# Substitutions at the interface between a nanobody and the toxin RelE

The surface that the starting nanobody covered on RelE, an addiction module toxin from Pseudomonadota, comprised an exposed loop, a neighbouring β-strand edge and a nearby turn. The structures were modelled, and whether binding rose or fell was a computational prediction that no experiment checked.

Target sequence: MARVEWTKHALKQLKSIPGNYRKAISEKISMLQRYPALVANLDIKKMAGGEGEFRMRVGDYRVIYRIENGEPVVITIQRIARRTSTTY

Starting nanobody: EVQLVESGGGLVQPGGSLRLSCTASGMISEILYMGWYRQAPGNQRELAATISNKGRPYYADSVKGRFTISRDKNTVYLQMNSLKPEDTAVYYCHLLFTDRDNHVKAYWGQGTQVTVSS

A model of the two together, with the target as the first chain:
Amino acid sequence: MARVEWTKHALKQLKSIPGNYRKAISEKISMLQRYPALVANLDIKKMAGGEGEFRMRVGDYRVIYRIENGEPVVITIQRIARRTSTTY
Amino acid sequence: EVQLVESGGGLVQPGGSLRLSCTASGMISEILYMGWYRQAPGNQRELAATISNKGRPYYADSVKGRFTISRDKNTVYLQMNSLKPEDTAVYYCHLLFTDRDNHVKAYWGQGTQVTVSS
């Protein structure tokens, strides 16, 4: 459905995440690719600041992404942060 | 509470036209998407068309060129032209929106039957 793209920053962050959490994040991103049908099953907030960014929570991690509507819809994973840091 | 009110379904002959409408109401902070999915008997619910908050439409290949989606505020329309028997399905309005806490939520309409039969 949607095409998922990754910033260099987000890929580096993903590689540094322990394998069990990395698997959980990948599973939720797979659900996100079914956009918009499965979105209700995900813990998503729209971020303030007008940048068109969204935060998906997966355990202790926040996946920050943007959506561009088109054919196909493109979801760009901007960054992945752990809740123990100050992240928007 | 969020509600979706759908209308415009019915029975038409092949080559005919129908216009579906769906109005969203309730505790909605921002509409992100509205659209139409359809489900024929024995099949999974599939996308027909969506329209984003910026007005960009998105169509399934099976309806491209025949269906036109549009939106006016909280109401989405689906103009269905050149209808074929394979378009027979229950059409569900789908709303993706944010609540007052900016949580992203989805809501489905009750469905409206479209039957294309000679």

On RelE, the loop included Tyr35 and Pro36, the strand edge ran through Ile44, Lys45 and Lys46 beside Phe54, and the turn lay around Asn69 and Gly70. Residues are numbered sequentially along each chain, without an antibody scheme. All substitutions were in the nanobody, and each mutant was built on and compared with the best design so far, called the working design.

## The CDR3 tip and the CDR1 and CDR2 contacts

The first mutant, Asn102Gln, lengthened a CDR3 residue whose backbone was hydrogen-bonded to that of the target's Lys46. Predicted binding was essentially unchanged, and the starting sequence remained the working design. Glutamine kept the bond, as suited a contact made by the main chain.

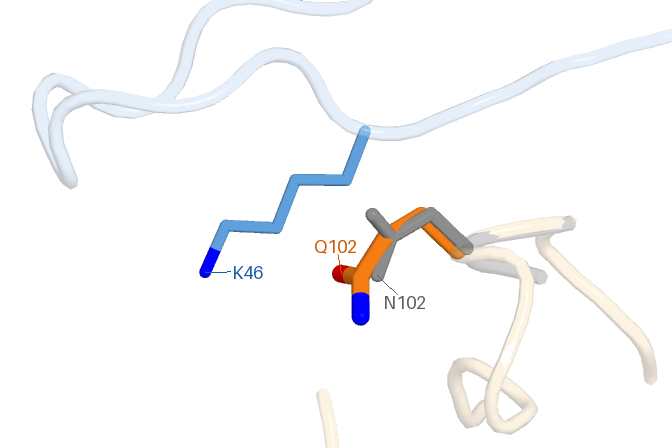
Asn102Gln beside target Lys46, with the old side chain gray, the new one orange and target residues blue. Dashes in these pictures mark polar contacts in a single prediction; the text counts only contacts that most of the models share.

In CDR2, Arg56Lys exchanged a residue lying against the target's Asn69 and Gly70. This mutant was expected to bind about as well and was not retained. Lysine covered the same residues, suggesting that either long, basic side chain could serve.

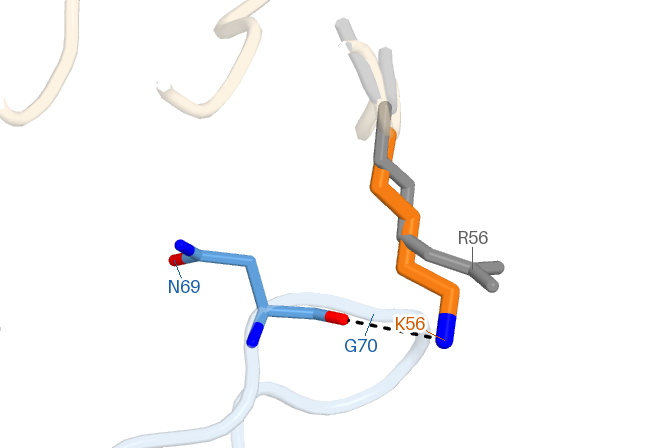
Arg56Lys with target Asn69 and Gly70.

Asp101Val removed a charge from a CDR3 position that only grazed the target's Lys45. It made no appreciable difference to predicted binding and was set aside. Valine was equally peripheral, so the aspartate's charge apparently contributed little.

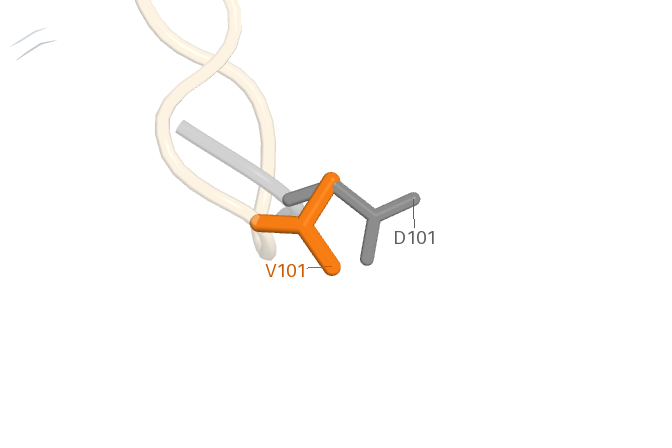
Asp101Val, with no target residue near enough to be drawn.

Tyr33Phe/Asp101Trp combined a bulky residue at that position with removal of a CDR1 hydroxyl. Tyr33 had rested on the target's Tyr35 and Asn69 and was hydrogen-bonded to the latter. The pair was predicted to diminish binding and was rejected. No reliable complex emerged, and the loss of polarity at 33 could not be separated from the added bulk at 101.

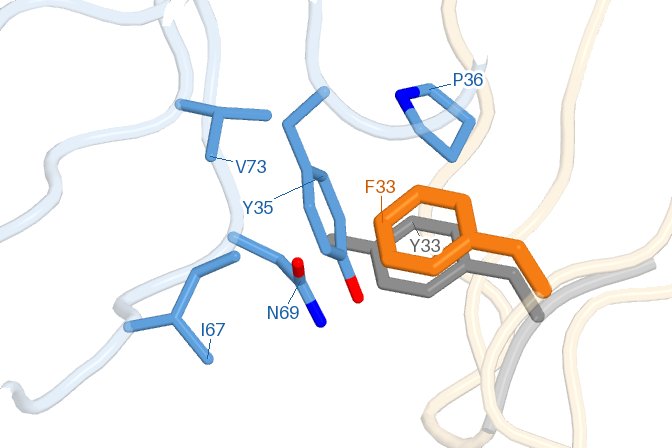
Tyr33Phe among target Tyr35, Pro36, Ile67, Asn69 and Val73.

Leu32Gly deleted the CDR1 side chain that met the target's Phe54. A much weaker binder was expected, and the working design stood. The model could not place this mutant with confidence. Glycine probably both removed a hydrophobic contact and loosened the loop.

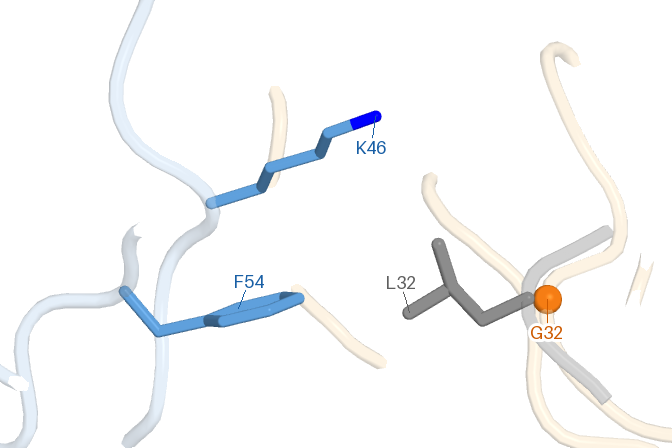
Leu32Gly near target Lys46 and Phe54.

Asp101Ser/Asn102Ile altered both the residue skimming the target's Lys45 and the one bonded to its Lys46 backbone. Together they were predicted to diminish binding sharply, and neither was kept. The binding mode became uncertain. A β-branched isoleucine might have strained the CDR3 turn, although serine could also have been responsible.

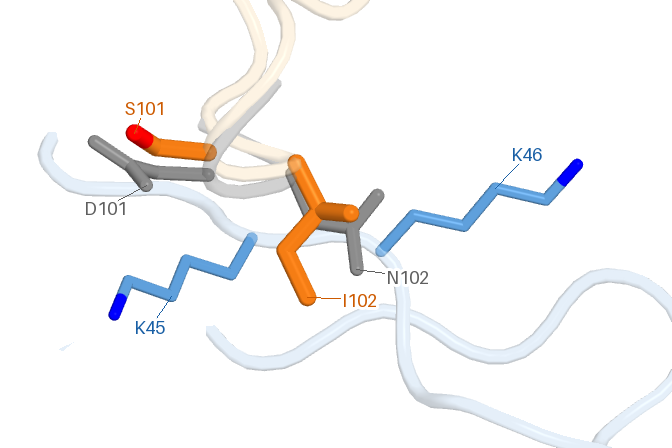
Asp101Ser/Asn102Ile near target Lys45 and Lys46.

## CDR3 against the target's loop and strand edge

Arg56Leu/Leu96Phe replaced the arginine over the target's Asn69 and Gly70, along with a CDR3 leucine nestled against its Tyr35, Pro36 and Val39. The mutant was expected to be a far weaker binder and was discarded. With no dependable structure, crowding by the ring at 96 and loss of the basic side chain at 56 both remained possible causes.

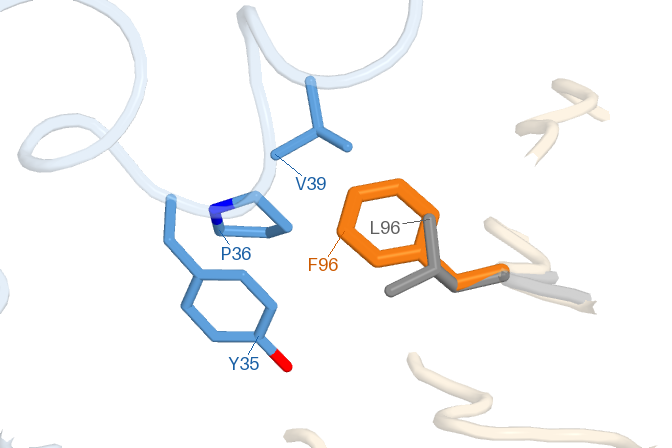
Leu96Phe against target Tyr35, Pro36 and Val39.

Val104Leu enlarged a CDR3 residue that touched the target's Val39, Ile44, Lys45 and Phe54 and shared a backbone hydrogen bond with Ile44. Although conservative, it was predicted to diminish binding greatly, so valine stayed. No convincing arrangement was found. Valine is compact and favours strand conformations, and this site may have required both properties.

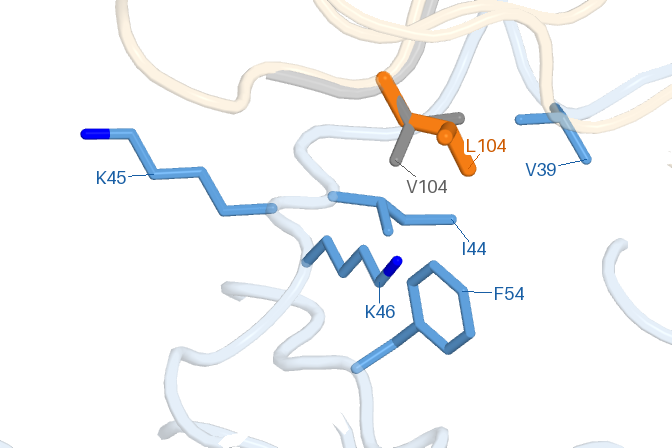
Val104Leu with target Val39, Ile44, Lys45, Lys46 and Phe54.

Leu96Tyr, made alone, put an aromatic ring where leucine had met the target's Tyr35, Pro36 and Val39. The prediction was for a weaker binder, which was not adopted. Its orientation on RelE was unresolved, but together with the phenylalanine mutant it suggested that a rigid ring fitted poorly against this loop.

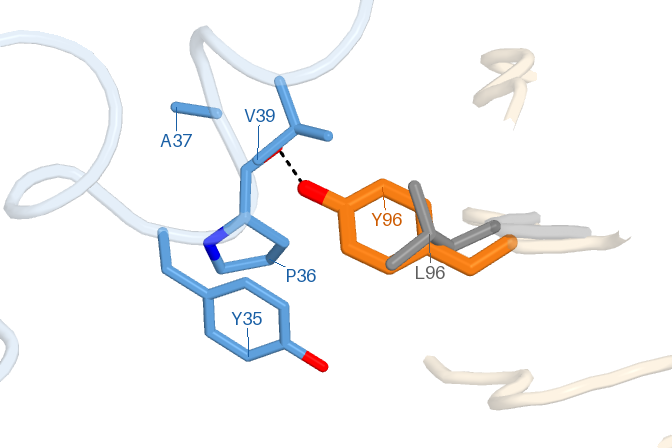
Leu96Tyr beside target Tyr35, Pro36, Ala37 and Val39.

Val104Met placed a longer, flexible side chain at the valine's site by the target's Ile44 and Phe54. This mutant was expected to be a much weaker binder and was dropped. It gave no trustworthy complex, and hydrophobicity alone appeared insufficient to replace valine's shape.

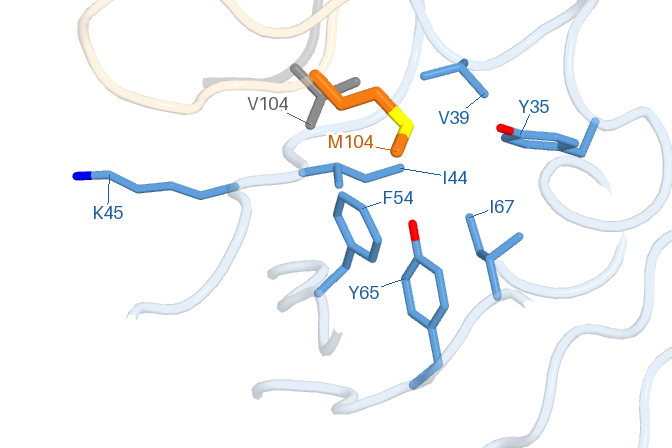
Val104Met among target residues including Val39, Ile44, Phe54 and Tyr65.

Tyr59Asn/Val104His changed the same valine together with a CDR2 tyrosine that had no persistent target contact. The combination was predicted to diminish binding severely, leaving the starting sequence in place. No binding mode could be assigned. A polar ring at 104 was the likelier cause, given the other mutants there, but an effect of Tyr59Asn could not be excluded.

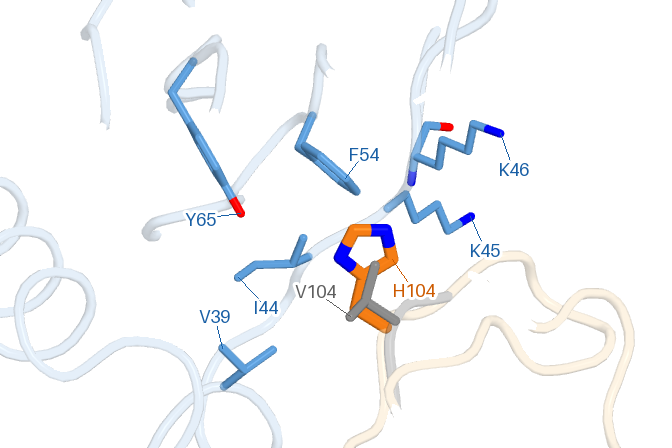
Val104His near target Val39, Ile44, Lys45 and Phe54.

## Around the target's Pro36, Leu38 and Glu71

Tyr33Arg replaced the CDR1 ring that lay on the target's Tyr35 and Asn69. It was predicted to boost binding, and the mutant became the working design. Arginine kept the Tyr35 contact and the hydrogen bond to Asn69, while its packing shifted from Asn69 to Pro36. A polar side chain without a rigid ring may have settled more easily against the loop.

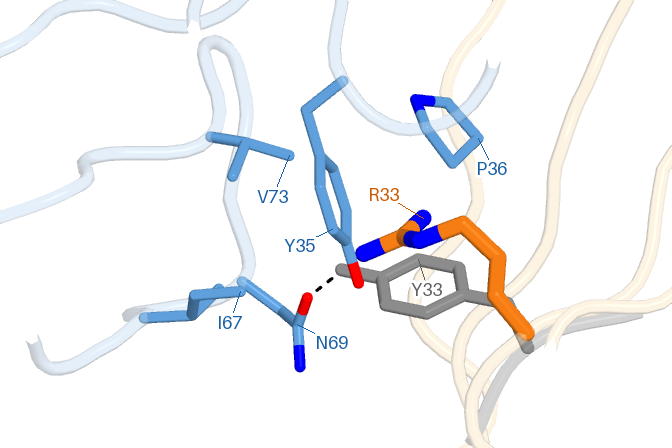
Tyr33Arg with target Tyr35, Pro36, Ile67, Asn69 and Val73.

Ala106Glu extended a small CDR3 residue that had touched the target's Ala40. The mutant was expected to be a stronger binder and was carried forward. Glutamate lay against the target's Leu38 and hydrogen-bonded to its backbone, while the nanobody's Leu96 exchanged its contact with Val39 for one with Leu38. The longer side chain probably helped by reaching a main-chain donor that alanine could not use.

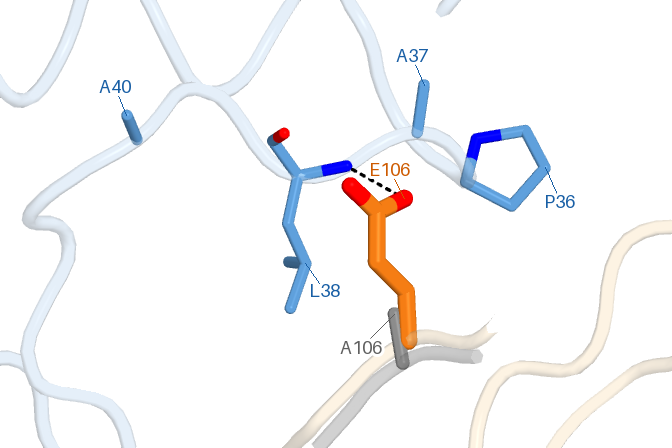
Ala106Glu beside target Pro36, Ala37, Leu38 and Ala40.

In CDR2, Tyr58Leu removed a ring that rested on the target's Glu71. This substitution was predicted to boost binding and joined Arg33 and Glu106 in the working design. Leucine only brushed the target's Gly70, Glu71 and Val73, and the nanobody's Leu96 lost its contact with Leu38. These contacts did not explain the gain.

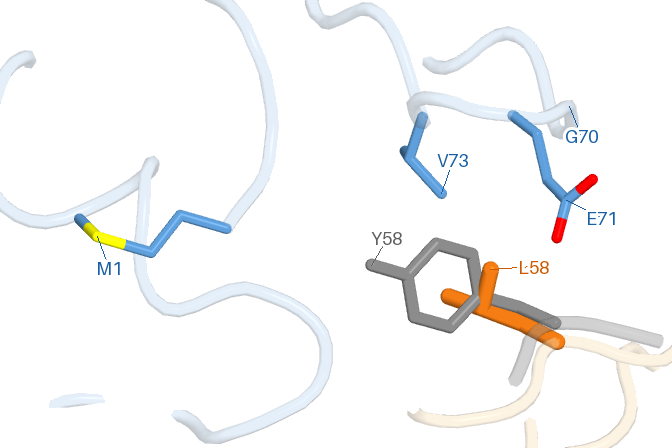
Tyr58Leu near target Met1, Gly70, Glu71 and Val73.

## The strand edge from Asp43 to Lys46

Arg33Asn/His103Gln shortened the arginine that reached the target's Tyr35, Pro36 and Asn69, and replaced a CDR3 histidine lying against its Lys45. A stronger binder was expected, and both substitutions entered the working design. Gln103 hydrogen-bonded to the target's Asp43 and Ile44 backbone, whereas Asn33 retained only Pro36. Elsewhere, the nanobody's Ser52 and Leu96 regained contact with Asn69 and Leu38, respectively, and its Thr98 eased away from Lys46. Glutamine's amide plausibly suited the polar strand edge, but neither substitution was tested alone. The bond from position 33 to Asn69 was apparently dispensable in this combination.

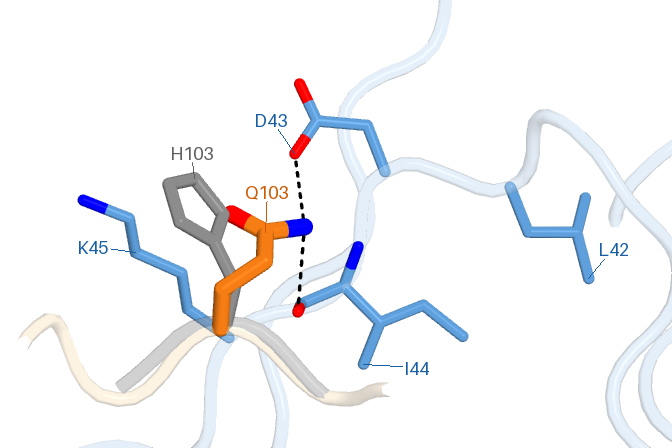
His103Gln alongside target Leu42, Asp43, Ile44 and Lys45.

Thr98Tyr/Asp101Asn changed CDR3 residues that made only glancing contact with the target's Lys46 and Lys45, respectively. It was predicted to diminish binding markedly and was rejected. The complex could not be modelled reliably. Since position 101 had accepted valine, the bulky tyrosine was the more likely cause, though this was not isolated.

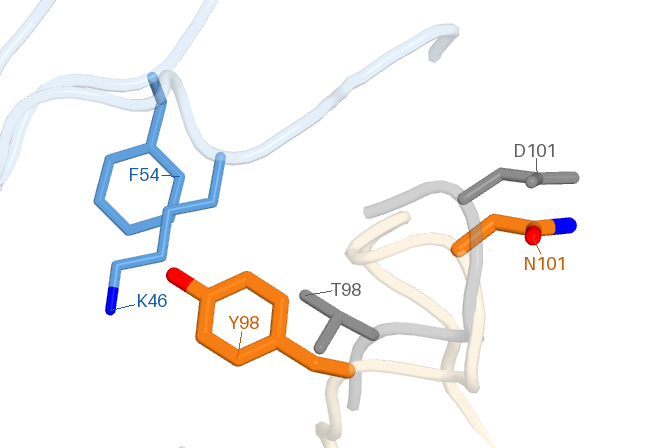
Thr98Tyr/Asp101Asn near target Lys46 and Phe54.

Asp101Ile/Asn102Tyr replaced the aspartate at the fringe of the target's Lys45 and the asparagine paired with its Lys46. Predicted binding stayed about level, so the working design was unchanged. Isoleucine remained marginal and tyrosine preserved the backbone bond. The tip could therefore accept large side chains, and the earlier serine and isoleucine result probably reflected something other than size.

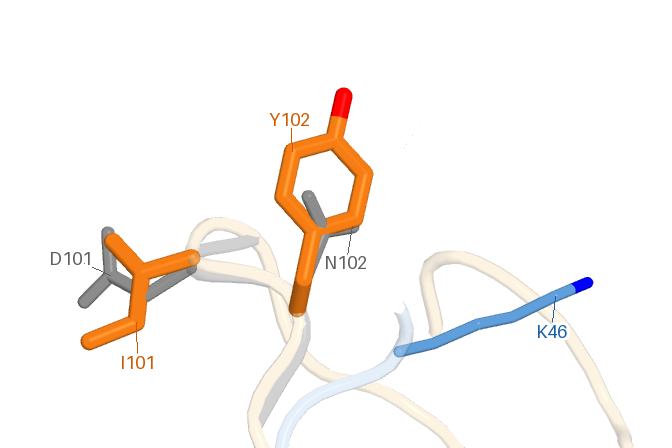
Asp101Ile/Asn102Tyr beside target Lys46.

Val104Trp introduced an indole where valine was bonded to the target's Ile44 backbone and touched Ile44, Lys45 and Phe54. The mutant was expected to be a far weaker binder and was not kept. Tryptophan preserved the backbone bond and the Ile44 and Phe54 contacts, and reached the target's Tyr35, Leu38 and Ile67. The nanobody's Gln103 also gained contact with Lys45. However, its Glu30, Leu32 and His94 no longer packed against Lys46, Phe54 and Pro36, respectively. The large ring appeared to win local contacts by displacing the surrounding interface.

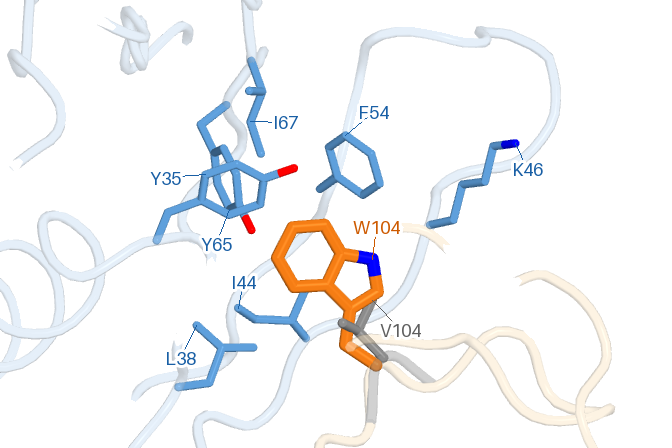
Val104Trp among target residues including Tyr35, Leu38, Ile44, Phe54 and Ile67.

## What the RelE surface favoured

The best design overall carried Tyr33Asn/Tyr58Leu/His103Gln/Ala106Glu. It was expected to be a far stronger binder than the starting nanobody, and its interface was modelled with confidence.

Final nanobody: EVQLVESGGGLVQPGGSLRLSCTASGMISEILNMGWYRQAPGNQRELAATISNKGRPLYADSVKGRFTISRDKNTVYLQMNSLKPEDTAVYYCHLLFTDRDNQVKEYWGQGTQVTVSS

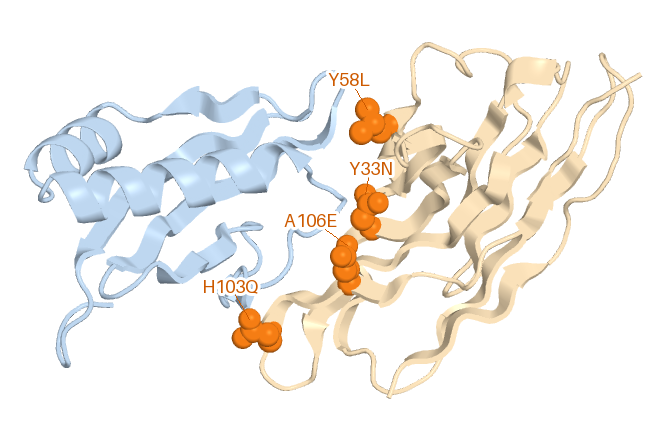
The final complex, with RelE pale blue, the nanobody pale orange and side chains that differ from the start shown as orange spheres.

The predictions favoured a CDR3 paired backbone to backbone with the target's strand edge, through nanobody position 102 at Lys46 and position 104 at Ile44. Valine was preferred at 104, where every larger replacement gave a much weaker predicted binder. Aliphatic side chains of moderate size also suited positions 32 and 96, with leucines against the target's Phe54 and its Tyr35 loop, respectively.

Around this core, the predictions favoured polar groups able to reach the target's backbone: glutamate at 106 for Leu38 and, with less certainty, glutamine at 103 for Ile44 and the adjacent Asp43. Position 33 did well with arginine or asparagine against the target's Pro36, position 58 preferred leucine to tyrosine, and position 56 accepted either arginine or lysine. Salt bridges from the nanobody's Glu30 and Lys64 to the target's Lys46 and Glu71 were present in both the starting and final designs, as were contacts from its Tyr37 and His94 to the loop, but these positions were never varied.

Positions 101 and 102 tolerated several side chains without any predicted gain, though not every pairing. The changes to avoid, according to the predictions, were added bulk at 104, glycine at 32, aromatic rings at 96 and probably tyrosine at 98.